The target was the RutC family protein UK114.

Target sequence: MAQLERKIIETSKNTPPPPFLSQAVSFNNMLFLSGSLGISKDTNKLVEGGAASEATQAIENIKNILEAGNSNLSQVLKTTIYLKDIKDYTAVNEVYFKYFNKDPPARTAFQVAVLPMNASVEIEVIAAVGNVVTSHAKL

Starting antibody Fv, numbered sequentially along its heavy (H:) and light (L:) chains: VH: QVQLVQSGAEVKKPGASVKVSCKAFGYTFTDYFLHWVRQAPGQGLEWVGWIYPENGITNYAQKFQGRVTMTRDTSISTAYMELSRLRSDDTAVYYCARLATEKGAFDIWGQGTMVTVSS VL: DIQMTQSPSSVSASVGDRVTIACRASESVPLLLNWYQQRPGKAPQLLIYAADDLESGVPSRFSGSGSGTDFTLTINSLQPEDFATYYCQQEFLYPWTFGGGTKLEIK

In silico complex, binder last:
């Protein structure tokens, strides 16, 4: 049996993670990202402009982590979207569709009581690592 | 002034195709999803689908899948909806409508294009 | 598909009256419900979005309420320009669907 590797993934393109979590962890050709907020690297604060602006920045932050983990948006397997307010559902969806529009990943979305930094949205992803071929299951 | 201006009325025979245009004025065409909604005479509203003009991605109601094609020309801020294999029950006013991102609702509508399908 | 049922299908009222229009979704649509006004021969116009948020430029006599499956549009002190057809619309699940409409007529 080959030794399995649990790899800690980090990129300086994003704000540094707090000491109690990693930006992502890879294992067995899967990549598990911590939930991403719409935090700007330049300001270390949530971007202004509401849920759509936060979702955009969160997905750009996710793209940076995916790249560091030898993955990309087309290899995302699952997204989970945490909303502060369900009224933002359509606004966040419009941003989401700009990034996840071909063979989209499995998805869950729902409203939560409170998010860190009083954010309007948080996005969590699980992705595949390496060279991936997408196919459609036979009916 | 923000507005959507659609092409004129069309009369078609069953089996033909129709292509309706929708030109945007007074806002950045590529920033907003554009939807198509139809209304048969004396009837309610029916969602057809949307296009995102920046990259041309689309989403169609299953009822129209395979018969509808939505396209755009960003150089003239114009969207198009083409419906093929027309039937008499496709007779309707066809609206384009801008989706206001923060509202999740159609804040700007075109004036509508009547498409009549008769033998 | 989520079916949107409006009631009544028509209502007769006088200028100055209070009118209430109901919209019921066949499944929960949390707060993702919009109201449009359509005057004869015109395109629809947005009145209310997100169940209870008033569109800019819409008179304060219009209000929306409800959540989940049961929603209400209320018009206080009806004006002559309010005689039109009103549609609810859900934005939760594709295909997005509209209610059958409520025609508001002069009594």

All structures and binding outcomes described here were computed rather than measured.

The first trial combined H:tyrosine 52 to phenylalanine, H:threonine 101 to valine and L:glutamate 91 to tyrosine, and predicted affinity was far lower. The original residues had hydrogen-bonded to the target's Lys98, Glu94 and Thr90, respectively. The variant could not be placed reliably on the target, so the starting design remained the incumbent.

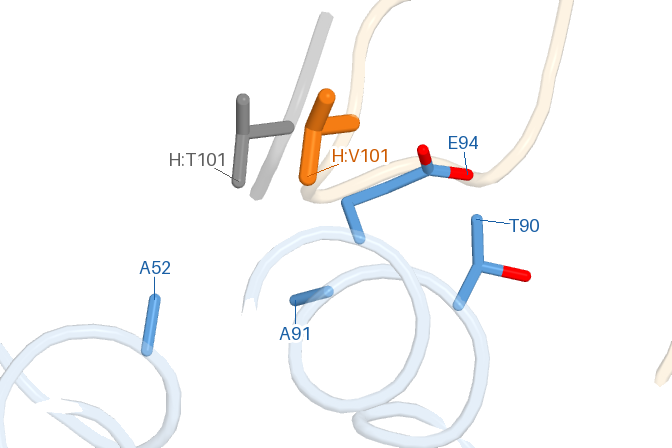
H:threonine 101 to valine near target Thr90, Ala91 and Glu94, with the old side chain gray, the new one orange and target residues blue. Throughout, dashed lines are the polar contacts of just the one model drawn; the text follows the consensus of the predictions, so the two can differ.

In the second trial, H:tyrosine 52 to asparagine lowered predicted affinity. This CDR-H2 tyrosine had both packed against and hydrogen-bonded to target Lys98, which asparagine only grazed. A new salt bridge from H:Glu54 to that lysine apparently did not make up for the missing ring.

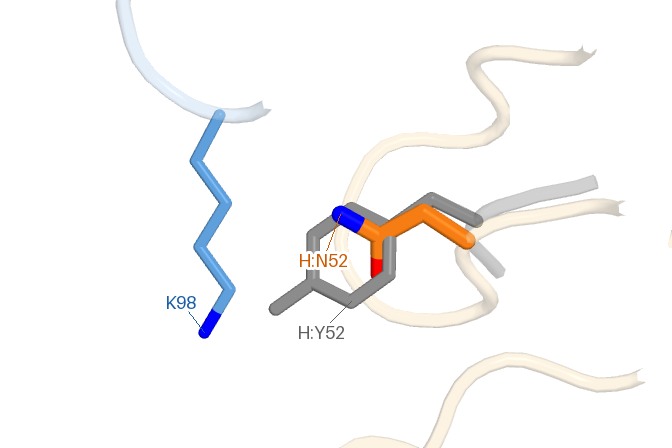
H:tyrosine 52 to asparagine beside target Lys98.

The third trial, L:leucine 93 to glutamate, left predicted affinity essentially unchanged and was not retained. Neither side chain at this CDR-L3 position made consistent contact with the target, which probably explained the tolerance.

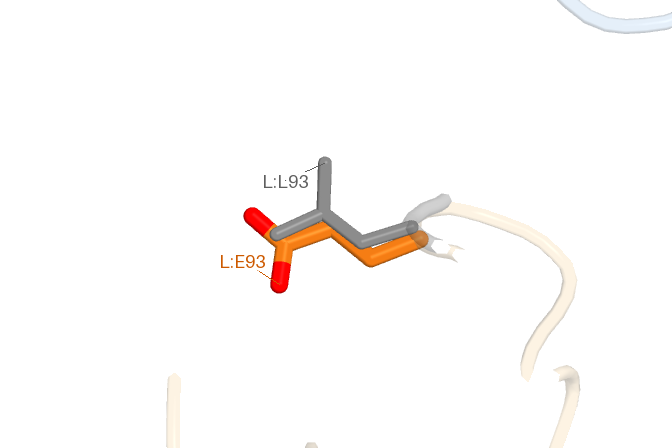
L:leucine 93 to glutamate, with no target residue near enough to draw.

Pairing H:tyrosine 52 to phenylalanine with L:glutamate 91 to tyrosine in the fourth trial gave far lower predicted affinity. The substitutions removed a hydroxyl near target Lys98 and a carboxylate near target Thr90, but no dependable model of the complex emerged to show whether either loss mattered.

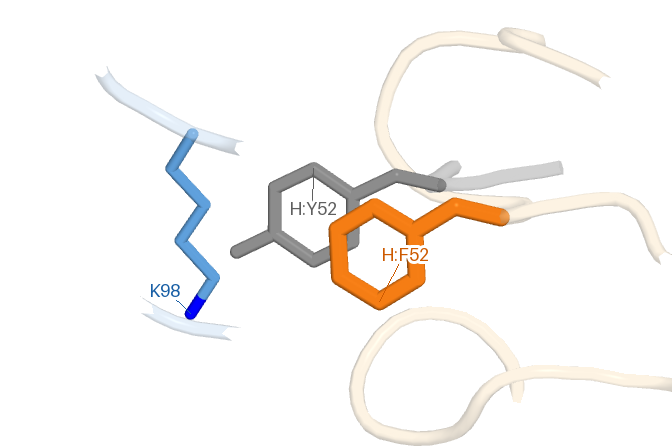
H:tyrosine 52 to phenylalanine beside target Lys98.

The fifth trial joined H:tyrosine 52 to phenylalanine with H:threonine 101 to valine. Predicted affinity was much lower. Each substitution roughly preserved shape while removing a hydroxyl, near target Lys98 and Glu94 respectively, but the variant's contacts were too uncertain to interpret.

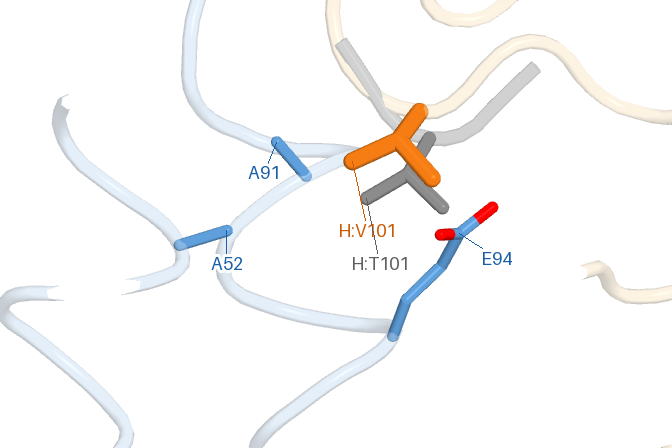
H:threonine 101 to valine with target Ala52, Ala91 and Glu94.

For the sixth trial, H:threonine 101 to valine accompanied L:glutamate 91 to tyrosine, and predicted affinity was again far lower. Polar side chains facing target Glu94 and Thr90 became more hydrophobic, and no reliable binding mode was found. Every pair drawn from the first trial had thus fared poorly in the starting background, so no single substitution accounted for all the losses.

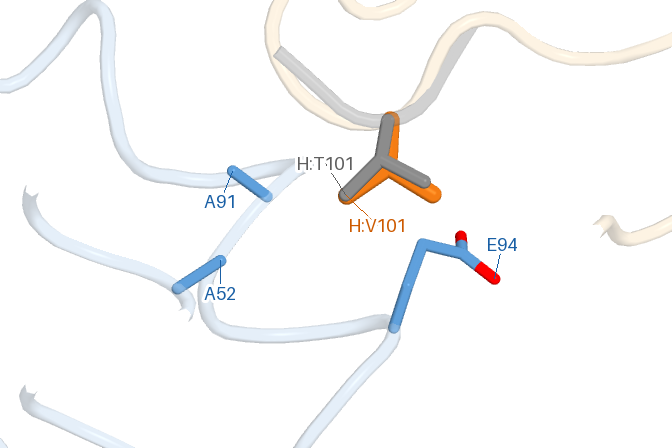
H:threonine 101 to valine near target Ala52, Ala91 and Glu94.

The seventh trial combined H:tyrosine 52 to phenylalanine, H:threonine 101 to valine and H:phenylalanine 106 to lysine. Predicted affinity was higher, and this design became the incumbent. H:Phe52 still lay against target Lys98, while H:Val101 in CDR-H3 kept the contact with target Ala91 and traded threonine's hydrogen bond for packing against Thr90 and Glu94. L:Glu91 gained packing on target Thr90, and H:Leu99 lost contact with target Glu94.

Only H:Lys106 distinguished this design from the fifth trial, so it made the difference in that background. Neither it nor the phenylalanine it replaced steadily touched the target, suggesting an indirect effect, perhaps on the conformation of CDR-H3.

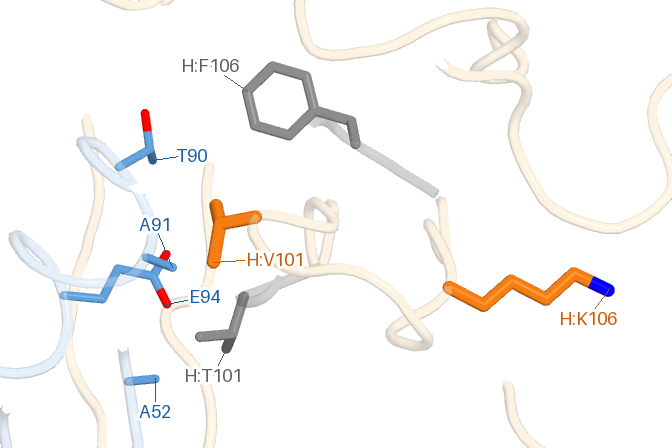
H:threonine 101 to valine and H:phenylalanine 106 to lysine, with target Thr90, Ala91 and Glu94.

In the eighth trial, H:phenylalanine 33 to asparagine and L:aspartate 53 to tryptophan left predicted affinity far lower than the new incumbent's. H:Phe33 in CDR-H1 had rested against target Glu94 and Lys98, and L:Asp53 in CDR-L2 had formed a salt bridge with target Lys87. Losing either the ring or the charge could have contributed, although the variant's placement was unresolved.

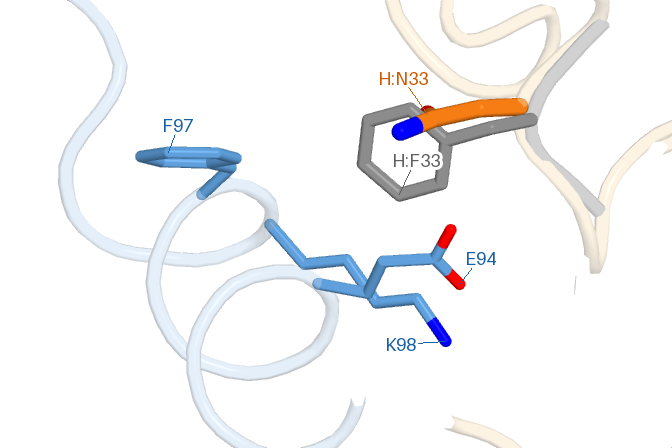
H:phenylalanine 33 to asparagine, overlaid on the earlier design's pose, with target Glu94, Phe97 and Lys98.

The ninth trial introduced H:phenylalanine 52 to tryptophan, L:proline 30 to aspartate and L:aspartate 53 to asparagine, and predicted affinity was much lower. These enlarged the ring beside target Lys98, put a charge where proline had met the hydrophobic target Ile86, and neutralized a partner of target Lys87. Without a trustworthy structure or separate variants, their effects could not be disentangled.

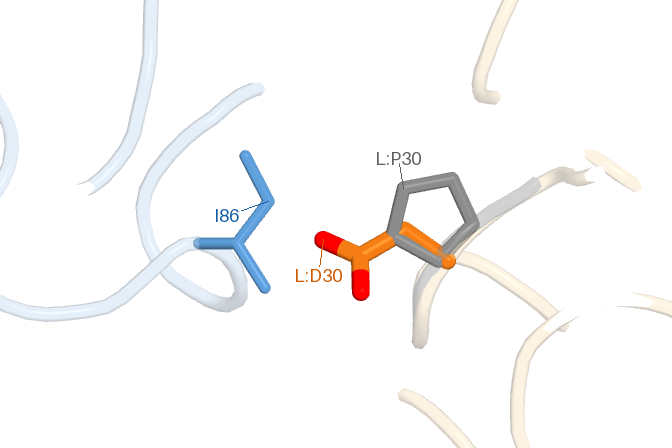
L:proline 30 to aspartate, overlaid on the earlier design's pose, with target Ile86.

The tenth trial tested H:phenylalanine 33 to asparagine alone, which gave far lower predicted affinity. This substitution was enough to leave the complex poorly defined. A small polar amide probably could not replace the broad surface that the ring had offered to target Glu94 and Lys98.

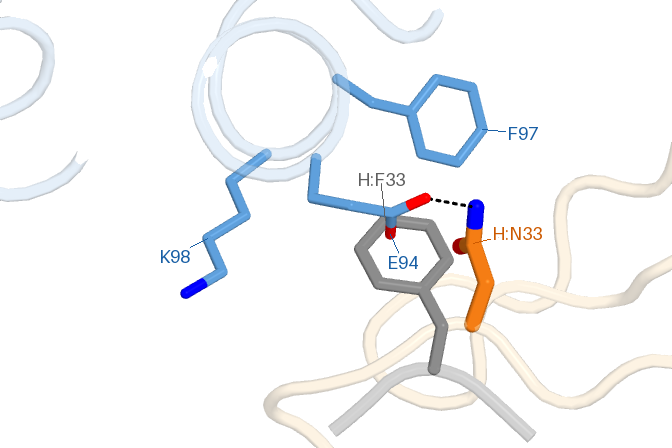
H:phenylalanine 33 to asparagine near target Glu94, Phe97 and Lys98.

With H:phenylalanine 52 to threonine, the eleventh trial, predicted affinity was lower. Phenylalanine had packed against target Lys98, whereas threonine made no lasting contact. Together with the earlier asparagine, this suggested that short side chains could not adequately reach the lysine's hydrocarbon stem.

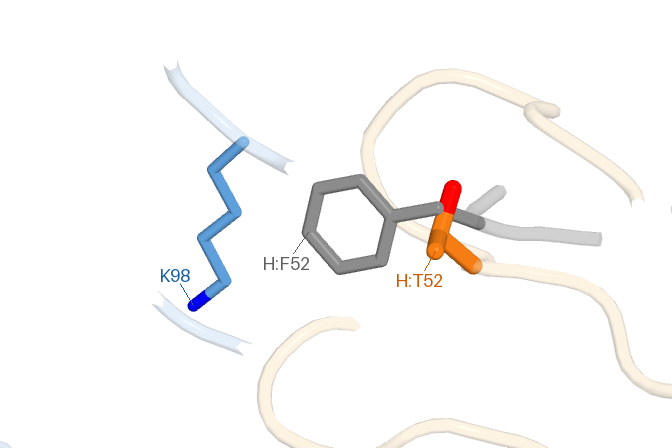
H:phenylalanine 52 to threonine beside target Lys98.

The twelfth trial, H:tryptophan 50 to valine with L:leucine 31 to tyrosine, also lowered predicted affinity. L:Tyr31 preserved leucine's contacts with target Ile86 and Lys87. However, H:Val50 lacked tryptophan's contact with target Phe97, and L:Tyr94 lost touch with that ring too. Reduced aromatic packing was the likelier cause, though neither substitution was tested alone.

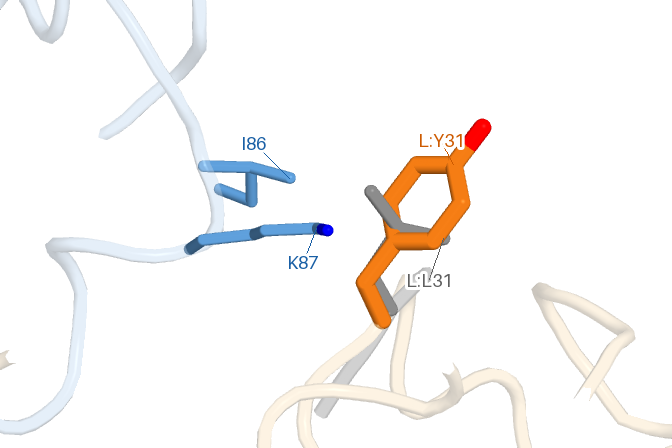
L:leucine 31 to tyrosine beside target Ile86 and Lys87.

In the thirteenth trial, L:aspartate 52 to tyrosine and L:phenylalanine 92 to isoleucine produced lower predicted affinity. Isoleucine kept the contact with target Tyr89, but tyrosine offered nothing in place of the salt bridge to target Lys87. Packing also disappeared between L:Pro30 and target Ile86, L:Leu31 and target Lys87, and L:Glu91 and target Thr90, suggesting that the pair loosened the light chain's fit.

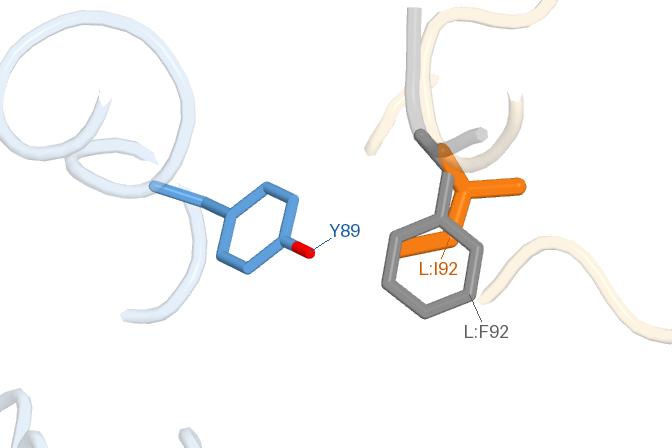
L:phenylalanine 92 to isoleucine beside target Tyr89.

The fourteenth trial made L:glutamate 91 to tyrosine on its own. Predicted affinity was higher, and the substitution joined the incumbent. Like glutamate, tyrosine packed against and hydrogen-bonded to target Thr90, although the bond now involved backbone, and L:Leu31 lost contact with target Ile86. A neutral ring may have suited this site once H:Lys106 was present, since that residue alone separated this design from the first trial.

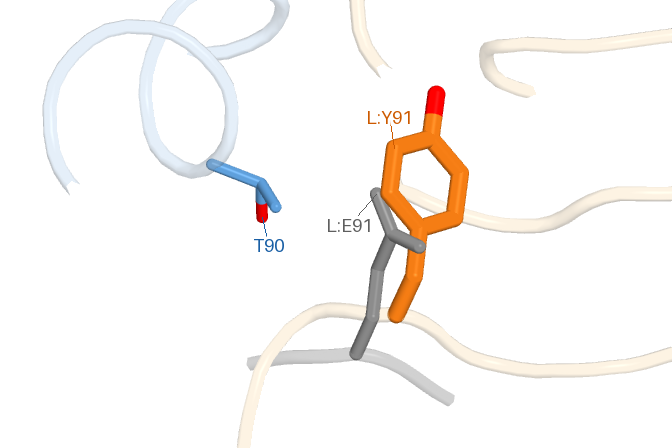
L:glutamate 91 to tyrosine beside target Thr90.

The fifteenth trial paired H:glutamate 102 to glycine with L:leucine 93 to glutamate, giving higher predicted affinity and a new incumbent. H:Glu102 had brushed target Ala52 and Ala91, while glycine brushed only Ala91. L:Glu93 lost leucine's marginal contact with target Tyr89, and L:Leu31 regained its packing on target Ile86. These small shifts did not clearly explain the gain. The neutral third trial pointed toward the glycine, but came from a different background.

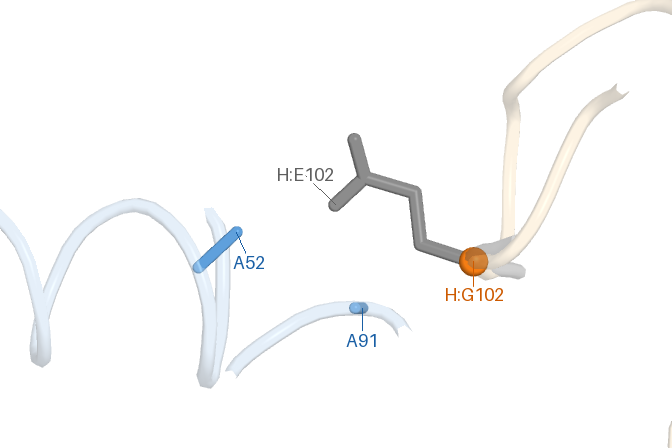
H:glutamate 102 to glycine near target Ala52 and Ala91.

The sixteenth trial combined H:phenylalanine 33 to tyrosine, H:isoleucine 57 to tyrosine and L:phenylalanine 92 to methionine. Predicted affinity was lower. H:Tyr33 gained a hydrogen bond to the backbone of target Glu94, H:Tyr57 gained one to target Asn101, and L:Met92 still met target Tyr89. Both heavy-chain positions, however, lost their packing against target Phe97, which may have outweighed the new bonds.

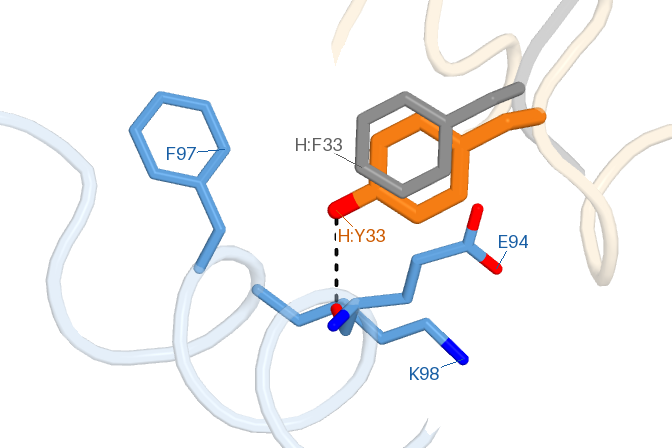
H:phenylalanine 33 to tyrosine near target Glu94, Phe97 and Lys98.

The best design was therefore that of the fifteenth trial, with far higher predicted affinity than the start. It carried H:Phe52, H:Val101, H:Gly102, H:Lys106, L:Tyr91 and L:Glu93.

Final sequence: VH: QVQLVQSGAEVKKPGASVKVSCKAFGYTFTDYFLHWVRQAPGQGLEWVGWIFPENGITNYAQKFQGRVTMTRDTSISTAYMELSRLRSDDTAVYYCARLAVGKGAKDIWGQGTMVTVSS VL: DIQMTQSPSSVSASVGDRVTIACRASESVPLLLNWYQQRPGKAPQLLIYAADDLESGVPSRFSGSGSGTDFTLTINSLQPEDFATYYCQQYFEYPWTFGGGTKLEIK

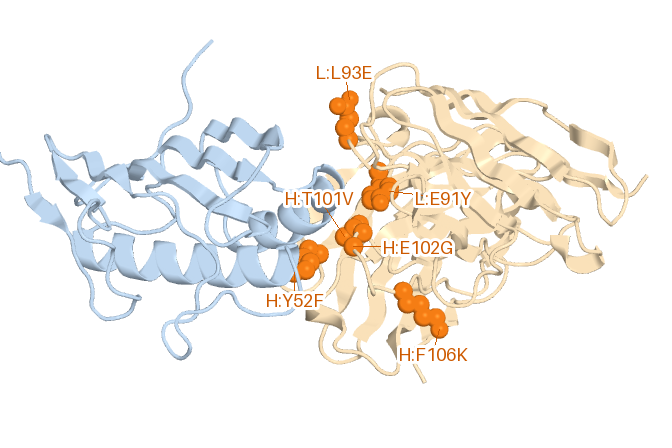
The final complex, with the target pale blue, the binder pale orange and side chains differing from the start as orange spheres.

Overall, the predictions favored aromatic and aliphatic packing along the mostly helical target surface from Ile86 to Asn101, with acidic partners for Lys87. On the heavy chain, H:Phe33, H:Trp50, H:Phe52 and H:Ile57 gathered around target Phe97, with H:Phe52 also covering Lys98, while the compact H:Val101 met target Thr90, Ala91 and Glu94. On the light chain, the nonpolar L:Pro30 and L:Leu31 covered target Ile86, L:Asp52 and L:Asp53 paired with target Lys87, L:Leu32 and L:Phe92 met target Tyr89, and the rings of L:Tyr91 and L:Trp96 met target Thr90.

The predictions disfavored small polar residues at H:33 and H:52 and, on the less direct evidence of combined substitutions, removing the acids beside target Lys87 or giving up packing on target Phe97, even for new hydrogen bonds. They favored H:Phe52, H:Val101 and L:Tyr91 only in designs that also carried H:Lys106, a residue worth keeping even though it made no steady contact of its own.